Reading a Binder Interface Through Paired Substitutions

The target is an SRCR domain protein from an unclassified member of Caudoviricetes, the tailed bacteriophages, and the chain shown may be one domain of a larger protein. The binder is an 84-residue minibinder. Every structure and every outcome below is a computed model's view of the interface, not a laboratory measurement.

Target sequence: MIELEDVEDEIIKLAIIGLLNHGYFMSVFDGEETTVEPCRDIDLITQALKTTDEDFLHCFNNLEGHCCVGWVRLVYGNSEWEVICDYTTNLDDQLNAAKELADMACEYYG

The site on the target is built mainly from two helical stretches. One runs from Glu10 to Asn21 and offers Leu14, Ile17, Gly18 and Leu20. The other runs from Gln94 to Tyr108 and offers Ala97, Leu101, Met104 and Ala105, with the acidic Glu100 among them. The chain's first residues, including Ile2 and Leu4, and the region of Arg40 and Ile42 complete the surface. It is largely nonpolar, with charged and polar residues mixed in.

Starting binder sequence: SEERAEKILNEIIEVFKENGASEELIKELEEVDVKEPDASMQVHIIISKFLSENLNADLFNKLMPLFKQFRKAHKEVIRELESQ

Predicted structure:
């Protein structure tokens, strides 16, 4: 049986993987400050999450971080499959795997 | 049916082996029972773990289509079991 707490983290990992595999560099903004500058380190990105009740994953085409080309808003404290709260629609394809896991989790637990 | 779901699962396992997945991850996949209602979620999570360890666009693009085929086959298995 899959642990519900693990599902939230796996959805987040798949979102980050999809974005990184597309070629983005990513920063983390926790609602108050940037906690991770643009990088491609999935461990660094994931370790920075959940210090507040929300995080924004900002996507960039380079390490300079000047032109955000998309973002994903993560919100904690709801159902685990609702963690991807909102995102810029140009990221639909990159987020598809994470959204599929979220849909399956909702069907199983909801 | 069940045979198709198992065939696709074995294809996913072979991709794991060919791409250096740990013995632990391969064992997790091999223990998945396609007749379990959460089998698709189990497989998806195991794939997620492997992809987080091996950030590789080619691997991602190979595994996700296989998973979609597996999910479709698994839904048929569950429908057949529920009609019995």
């Amino acid at each position: 049986m899959i642990e519900l707490e693990d599902v939230e983290d796996e959805i987040i990992k798949l979102a980050i993987i999809g974005l990184l595999n597309h070629g983005y560099f990513m920063s983390v903004f926790d609602g108050e400050e940037t906690t991770v500058e643009p990088c491609r380190d999935i461990d660094l990105i994931t370790q920075a999450l959940k210090t507040t009740d929300e995080d924004f994953l900002h996507c960039f085409n380079n390490l300079e971080g000047h032109c955000c080309v998309g973002w994903v808003r993560l919100v904690y404290g709801n159902s685990e499959w609702e963690v991807i709260c909102d995102y810029t629609t140009n990221l639909d394809d990159q987020l598809n795997a994470a959204k599929e896991l979220a849909d399956m989790a909702c069907e199983y637990y909801g | 049916s069940e045979e198709r779901a198992e065939k696709i699962l074995n294809e996913i396992i072979e991709v794991f082996k060919e791409n250096g997945a740990s013995e632990e991850l391969i064992k997790e996949l091999e223990e998945v029972d396609v007749k379990e209602p959460d089998a698709s979620m189990q497989v998806h999570i195991i794939i997620s773990k492997f992809l987080s360890e091996n950030l590789n666009a080619d691997l991602f693009n190979k595994l996700m289509p296989l998973f979609k085929q597996f999910r479709k086959a698994h839904k048929e298995v569950i429908r057949e079991l529920e009609s019995q």

In the starting model, the binder meets this site with helix 3, helix 4 and the loop between them. Binder Met41, His44 and Ile45 on helix 3 face nonpolar target residues, while binder Lys68 and Arg71 on helix 4 form salt bridges with target Glu100. Each trial below makes two substitutions in the current lead, and a pair is carried forward only if it improves on that lead.

Trial 1. On helix 4 of the binder, what follows from changing alanine 57 to asparagine and phenylalanine 60 to tyrosine?

Prediction: The pair is predicted to bind more tightly than the starting design, so both substitutions are carried forward. Binder residue 57 touches target Asn21 before and after. Residue 60 keeps its packing on target Ile17 and Gly18, but exchanges Ala97 for Asn21. A likely reason is that both new side chains bring polar groups close to a polar target residue, though the trial cannot divide the credit between them.

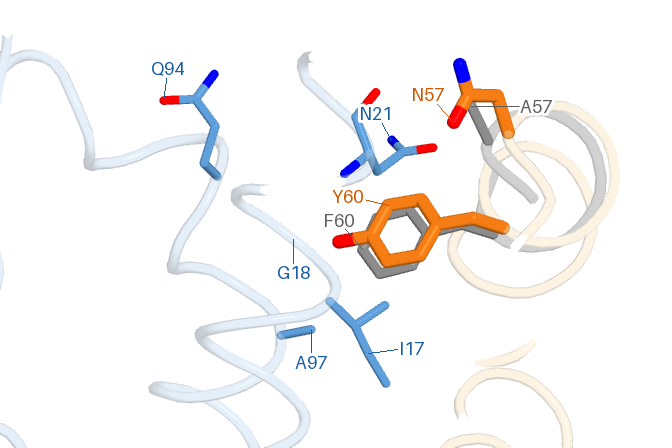
Binder substitutions phenylalanine 60 to tyrosine and alanine 57 to asparagine, with the old side chains in gray, the new ones in orange and target residues Ile17, Gly18, Asn21, Gln94 and Ala97 in blue. Here and below, any dashes link polar atoms that lie close in one sampled model; the text goes by what most predictions agree on, which may be fewer bonds.

Trial 2. How does the interface respond to methionine 41 to leucine on helix 3 together with lysine 68 to aspartate on helix 4?

Prediction: Predicted binding is unchanged, and the current lead stays. Binder Met41 packs on target Ile2, Leu101, Met104, Ala105, Tyr108 and Tyr109; Leu41 keeps only Met104, Ala105 and Tyr108. At position 68, a salt bridge with target Glu100 gives way to two like charges near each other. Those losses suggest a cost, and the contacts do not clearly show why none appears, although binder Lys49 does gain a salt bridge with target Asp6.

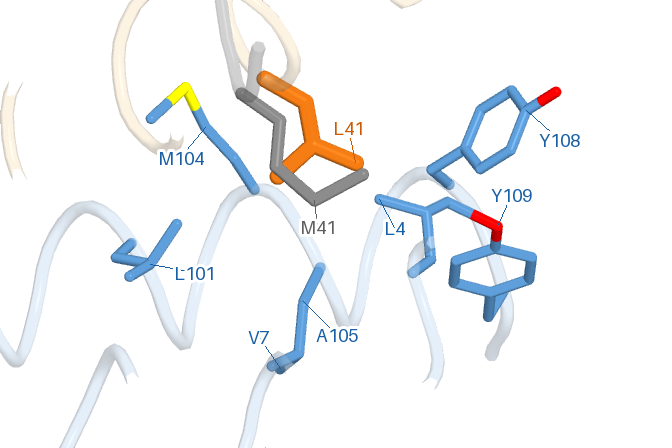
Binder substitution methionine 41 to leucine, shown with target residues Leu4, Val7, Leu101, Met104, Ala105, Tyr108 and Tyr109.

Trial 3. What do asparagine 57 to phenylalanine and asparagine 61 to threonine, both on helix 4, do near target Asn21?

Prediction: The pair is predicted to be badly damaging compared with the current lead, and neither substitution is kept. Binder Phe57 still packs on target Asn21, while Thr61 loses the slight contact that Asn61 had with the same residue. One plausible inference is that a large nonpolar ring is a poor match for a polar asparagine, but the change at 61 may matter as much.

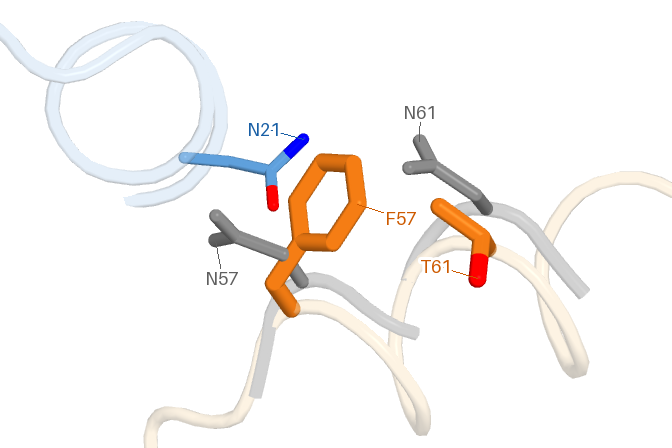
Binder substitutions asparagine 57 to phenylalanine and asparagine 61 to threonine, shown with target residue Asn21.

Trial 4. What if leucine 55, in the loop before helix 4, becomes methionine while asparagine 61 becomes glutamine?

Prediction: The modelled interface deteriorates sharply, and the current lead stands. Binder Leu55 packs on target Leu20, and Met55 reaches both Ile17 and Leu20, so the loop contact itself does not look poorer. Gln61 loses the faint touch on target Asn21, and binder Ser48 loses its hydrogen bond to target Glu10. These small losses hardly account for so large a drop, and the trial does not show which substitution is responsible.

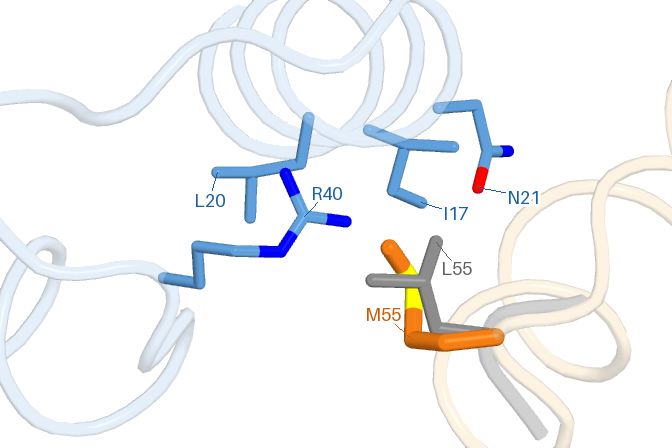
Binder substitution leucine 55 to methionine, shown with target residues Ile17, Leu20, Asn21 and Arg40.

Trial 5. What is the effect of glutamate 28 to methionine on helix 2 and lysine 68 to arginine on helix 4?

Prediction: This pair is predicted to strengthen binding relative to the current lead, and both substitutions are carried forward. Binder residue 28 has no steady target contact in either form, so any effect it has would be indirect. Arg68 keeps the salt bridge with target Glu100 and also packs against it. Elsewhere, binder Lys49 gains a salt bridge with target Glu10 and Asn61 a hydrogen bond with target Asn21, while Arg71 loses its salt bridges with Glu100 and Glu107. The larger arginine may help through its added packing; charge alone is a weak explanation, since reversing it in trial 2 left the prediction level.

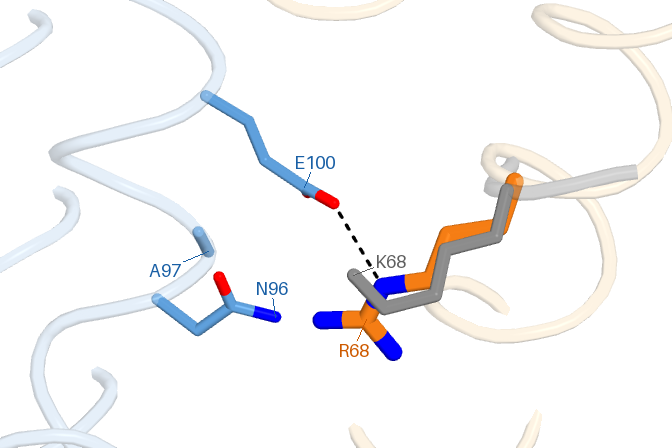
Binder substitution lysine 68 to arginine, shown with target residues Asn96, Ala97 and Glu100.

Trial 6. Can helix 3 take aspartate 38 to glutamate and methionine 41 to arginine at once?

Prediction: The pair is predicted to weaken binding severely, and the current lead is retained. In that lead, binder Asp38 packs on target Tyr108, and Met41 on Met104, Ala105, Tyr108 and Tyr109. The model does not settle on a reliable placement for the variant, so its new contacts cannot be read. A charged arginine in a mostly nonpolar patch is a reasonable suspect, although the glutamate came with it.

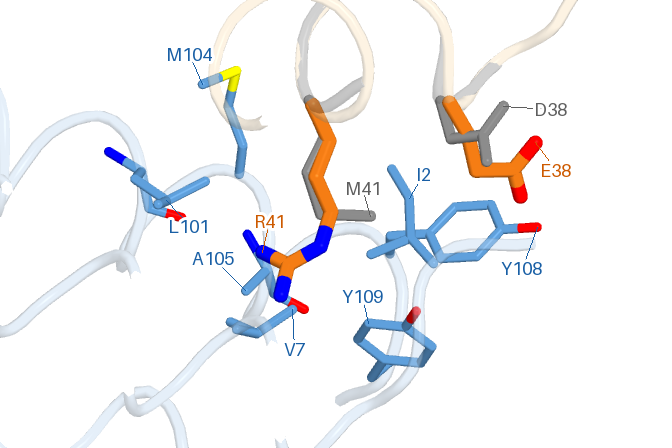
Binder substitutions methionine 41 to arginine and aspartate 38 to glutamate, with the variant laid onto the earlier design's pose beside target residues Ile2, Val7, Leu101, Met104, Ala105, Tyr108 and Tyr109.

Trial 7. How does the site receive glutamine 42 to alanine on helix 3 and leucine 55 to arginine in the loop?

Prediction: Predicted binding is plainly reduced, and the current lead does not change. Binder Gln42 packs on target Ile2, which the smaller Ala42 only grazes. Leu55 packs on target Ile42, whereas Arg55 leaves it and comes weakly near target Arg40. The lost packing at both positions fits the result, and the trial does not rank the two.

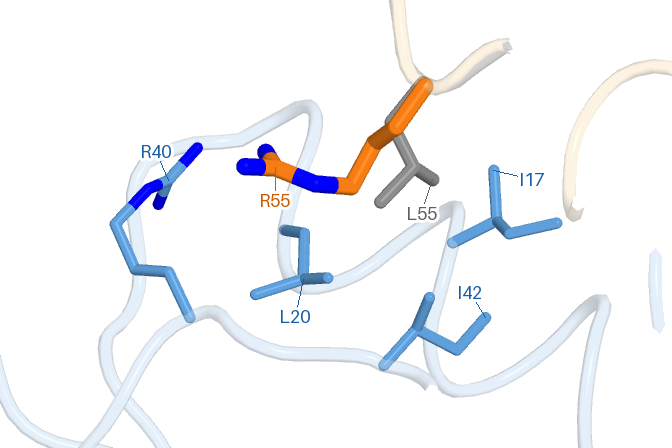
Binder substitution leucine 55 to arginine, shown with target residues Ile17, Leu20, Arg40 and Ile42.

Trial 8. What changes when aspartate 38 becomes serine and histidine 44 becomes leucine, both on helix 3?

Prediction: The modelled interface improves on the current lead, and both substitutions are carried forward. Binder Ser38 still packs on target Tyr108. Leu44 keeps target Leu14, Leu101 and Met104, but gives up His44's contacts with Ala97 and Glu100, including a hydrogen bond to the backbone of Ala97. Met41 also gains Leu101, and Arg71 regains a salt bridge with Glu100. The gain may reflect a nonpolar side chain suiting nonpolar neighbors at 44, though serine 38 could share in it.

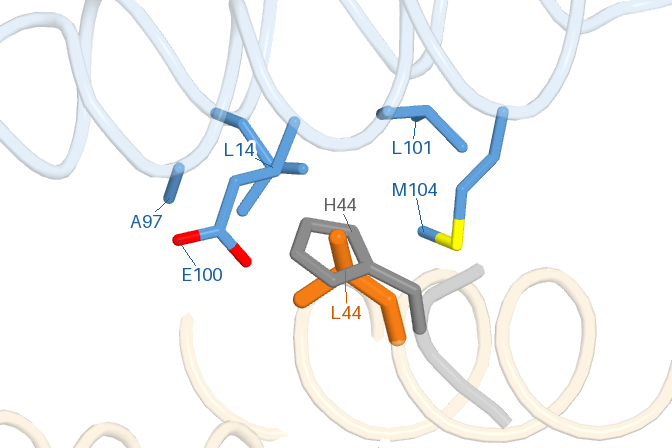
Binder substitution histidine 44 to leucine, shown with target residues Leu14, Ala97, Glu100, Leu101 and Met104.

Trial 9. What do lysine 7 to glutamate on helix 1 and asparagine 57 to proline on helix 4 do together?

Prediction: The pair is predicted to be tolerated, with no real difference from the current lead, which stays. Binder residue 7 has no steady target contact as lysine or glutamate. Asn57 packs on target Asn21 and its side chain hydrogen-bonds to that residue's backbone; Pro57 retains only a slight touch. The contacts do not explain why this loss carries no predicted cost.

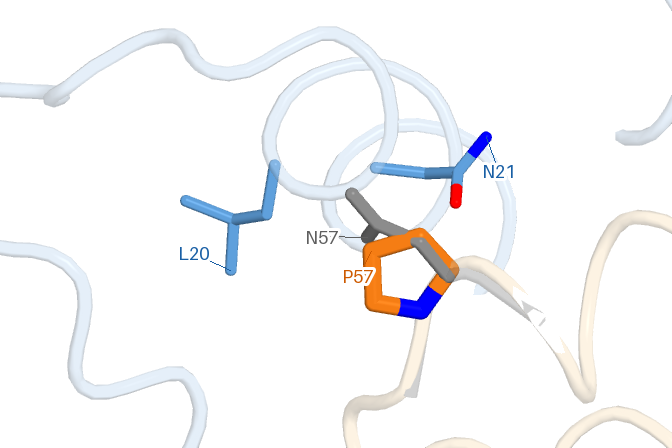
Binder substitution asparagine 57 to proline, shown with target residues Leu20 and Asn21.

Trial 10. What if serine 52, near the end of helix 3, becomes glutamate alongside asparagine 57 to proline?

Prediction: Predicted binding holds level, so the current lead remains. Binder Ser52 lightly touches target Lys13, Ile17 and Ile42. Glu52 packs on Lys13 and Ile42 and forms a salt bridge with Lys13, but it also sits near the like charge of target Asp43. Attraction and repulsion may partly cancel. Pro57 again loses most of the contact with target Asn21, and Ser48 loses its hydrogen bond to Glu10.

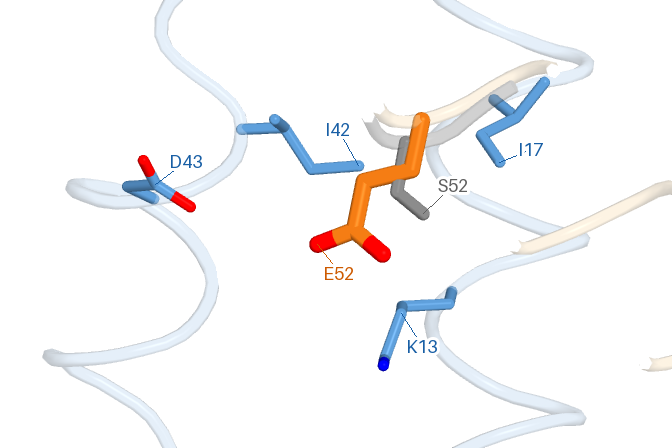
Binder substitution serine 52 to glutamate, shown with target residues Lys13, Ile17, Ile42 and Asp43.

Trial 11. Does helix 4 accept asparagine 57 to proline and phenylalanine 67 to methionine?

Prediction: The two are tolerated in the model, matching the current lead without replacing it. Binder Phe67 packs on target Met104, while Met67 makes no steady contact. Pro57 weakens the link to target Asn21, and Arg68 loses its salt bridge with Glu100. New packing by binder Ser40 on Met104 and Met64 on Ala97 may compensate.

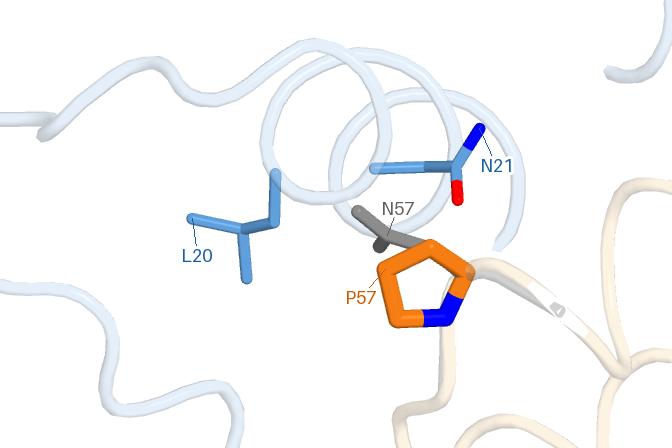
Binder substitution asparagine 57 to proline, in the variant that also changes phenylalanine 67, shown with target residues Leu20 and Asn21.

Trial 12. How do methionine 41 to asparagine on helix 3 and arginine 71 to lysine on helix 4 affect the interface?

Prediction: The pair is predicted to bind far more weakly, and the current lead is kept. Binder Met41 packs on target Leu4, Leu101, Met104, Ala105 and Tyr108; Asn41 keeps only Met104. Lys71 preserves both the salt bridge with Glu100 and the packing on Met104. The polar asparagine is therefore the likelier source of the loss, though the pair does not prove it.

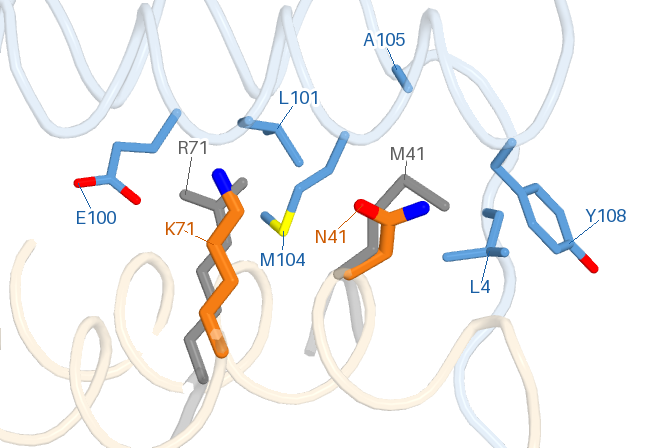
Binder substitutions methionine 41 to asparagine and arginine 71 to lysine, shown with target residues Leu4, Glu100, Leu101, Met104, Ala105 and Tyr108.

Trial 13. What follows from asparagine 57 to proline combined with lysine 62 to glutamate, both on helix 4?

Prediction: No meaningful change is predicted, and the current lead carries on. Binder residue 62 lacks a steady target contact in either form, so its reversed charge has little to act on directly. Pro57 only grazes target Asn21, and Ser48 loses its hydrogen bond to Glu10, yet neither loss registers in the outcome.

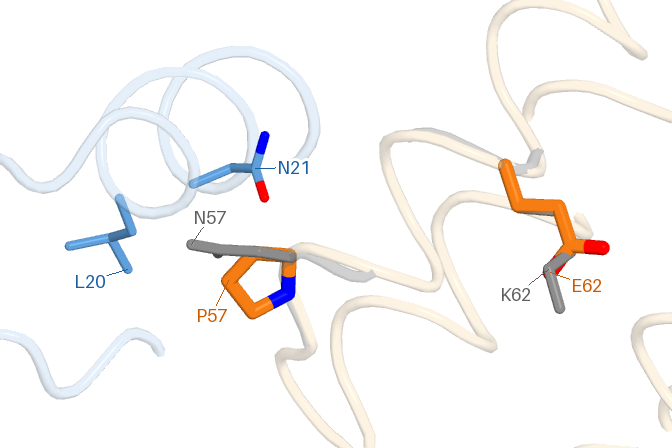
Binder substitutions asparagine 57 to proline and lysine 62 to glutamate, shown with target residues Leu20 and Asn21.

Trial 14. What is the result of lysine 49 to arginine on helix 3 with asparagine 57 to proline?

Prediction: Predicted binding is unchanged from the current lead, which stays in place. Binder Arg49 maintains the salt bridge that Lys49 makes with target Glu10, as expected when one positive side chain replaces another. Pro57 loses its firm hold on target Asn21, and the Ser48 hydrogen bond to Glu10 disappears.

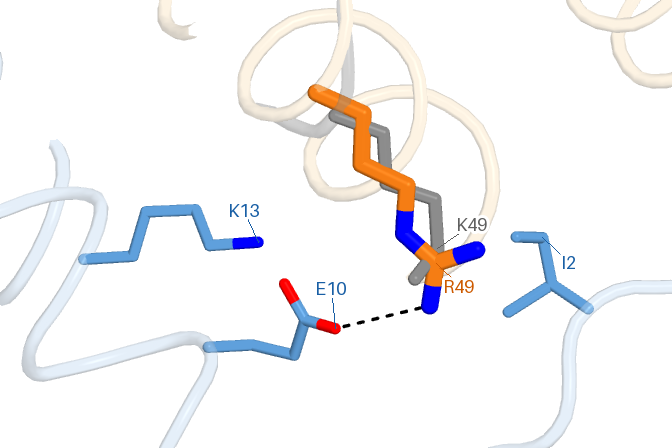
Binder substitution lysine 49 to arginine, shown with target residues Ile2, Glu10 and Lys13.

Trial 15. Can methionine 41 become leucine while leucine 44 becomes methionine on helix 3?

Prediction: The exchange is predicted to be tolerated, neither helping nor hurting, and the current lead stays. Binder Leu41 keeps target Leu4, Met104, Ala105 and Tyr108 but drops Leu101. Met44 keeps Leu14, Leu101 and Met104 and adds Ala97. Ile45 loses its packing on Glu10 and Leu101. Since both new side chains are nonpolar like the old ones, a level result is unsurprising.

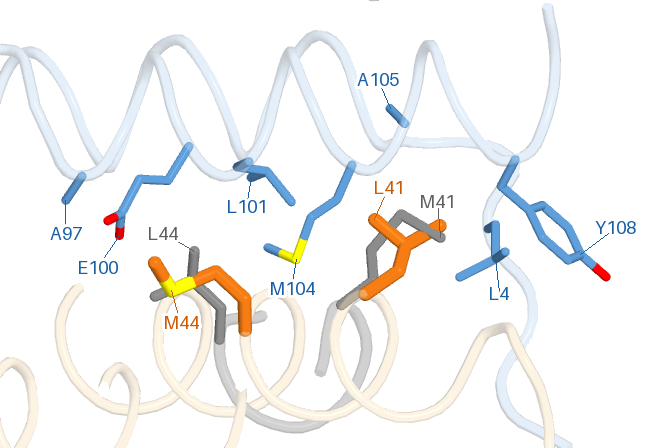
Binder substitutions methionine 41 to leucine and leucine 44 to methionine, shown with target residues Leu4, Ala97, Glu100, Leu101, Met104, Ala105 and Tyr108.

Trial 16. How does the model judge isoleucine 45 to valine on helix 3 and leucine 55 to isoleucine in the loop?

Prediction: It sees binding as much the same, and the current lead is not replaced. Binder Val45 keeps target Glu10 and Leu101 while exchanging Ile2 for Leu4. Ile55 keeps Ile42 and adds Leu20. Both positions remain nonpolar, which probably explains the small effect.

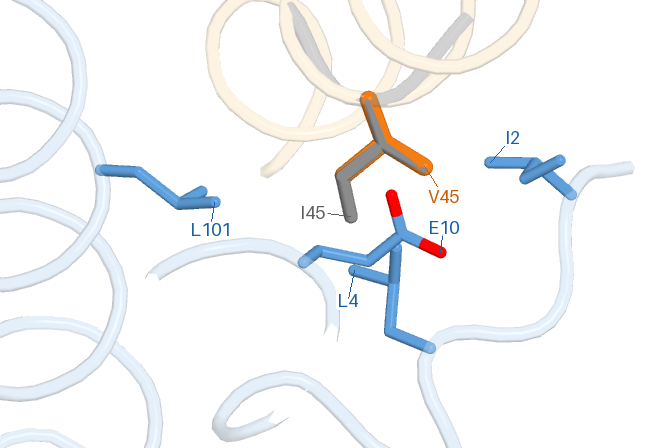
Binder substitution isoleucine 45 to valine, shown with target residues Ile2, Leu4, Glu10 and Leu101.

Trial 17. What do serine 38 to proline and methionine 41 to leucine do on helix 3?

Prediction: Predicted binding is again level with the current lead, and neither substitution is adopted. Binder Pro38 still packs on target Tyr108. Leu41 keeps Met104, Ala105 and Tyr108 and gains Ile2, but loses Leu4 and Leu101. Retained nonpolar packing plausibly accounts for the tolerance.

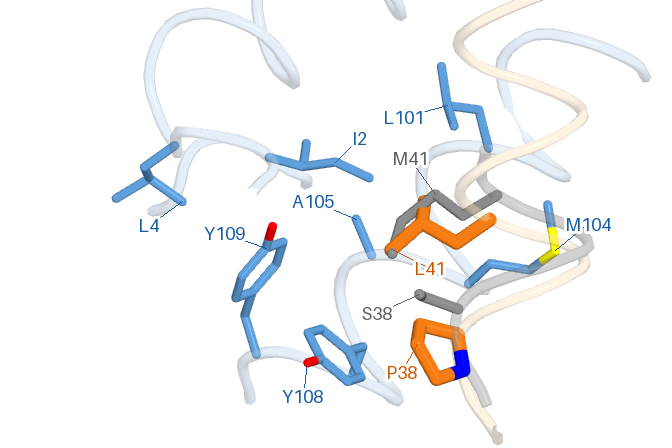
Binder substitutions methionine 41 to leucine and serine 38 to proline, shown with target residues Ile2, Leu4, Leu101, Met104, Ala105, Tyr108 and Tyr109.

With the last trial done, the best design is the lead set in trial 8. It carries six changes from the start: methionine 28, serine 38, leucine 44, asparagine 57, tyrosine 60 and arginine 68. It is predicted to bind far more tightly than the starting design, with a confidently modelled interface.

Final binder sequence: SEERAEKILNEIIEVFKENGASEELIKMLEEVDVKEPSASMQVLIIISKFLSENLNNDLYNKLMPLFRQFRKAHKEVIRELESQ

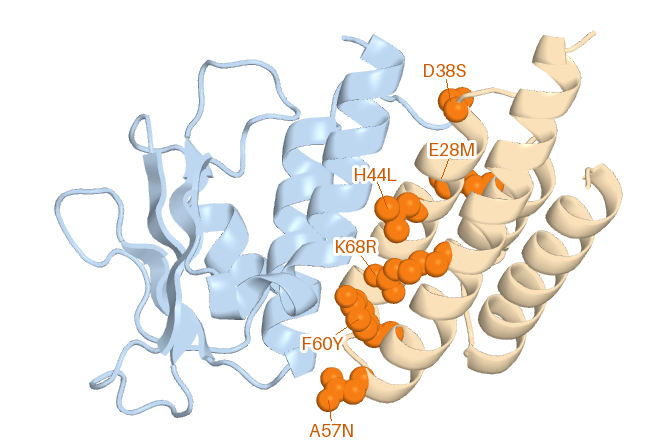
The whole final complex, with the target in pale blue, the binder in pale orange and the side chains that differ from the start as orange spheres.

What does this target want from a binder? The predictions favor a nonpolar core on helix 3. Position 41 does well as methionine and tolerates leucine, while arginine and asparagine each appear in badly damaging pairs. Position 44 accepts leucine or methionine, and position 45 isoleucine or valine. In the loop, leucine or isoleucine suits position 55; arginine and methionine there both came in losing pairs, so their own share is uncertain.

Around target Asn21, tyrosine 60 belongs to an improving pair. Position 57 accepts asparagine or proline, so its hydrogen bond looks dispensable, while phenylalanine is a risk. Asparagine 61 is best left alone, since both pairs that changed it fared far worse, though neither isolates it.

Positive side chains at 49, 68 and 71 can pair with target Glu10 and Glu100. Arginine 68 is part of an improving pair, yet aspartate there was once tolerated, so this is a preference and not a firm rule. At position 38, serine or proline can sit against target Tyr108. Above all, the predictions advise against placing charged or polar side chains where helix 3 meets the nonpolar patch around Met104.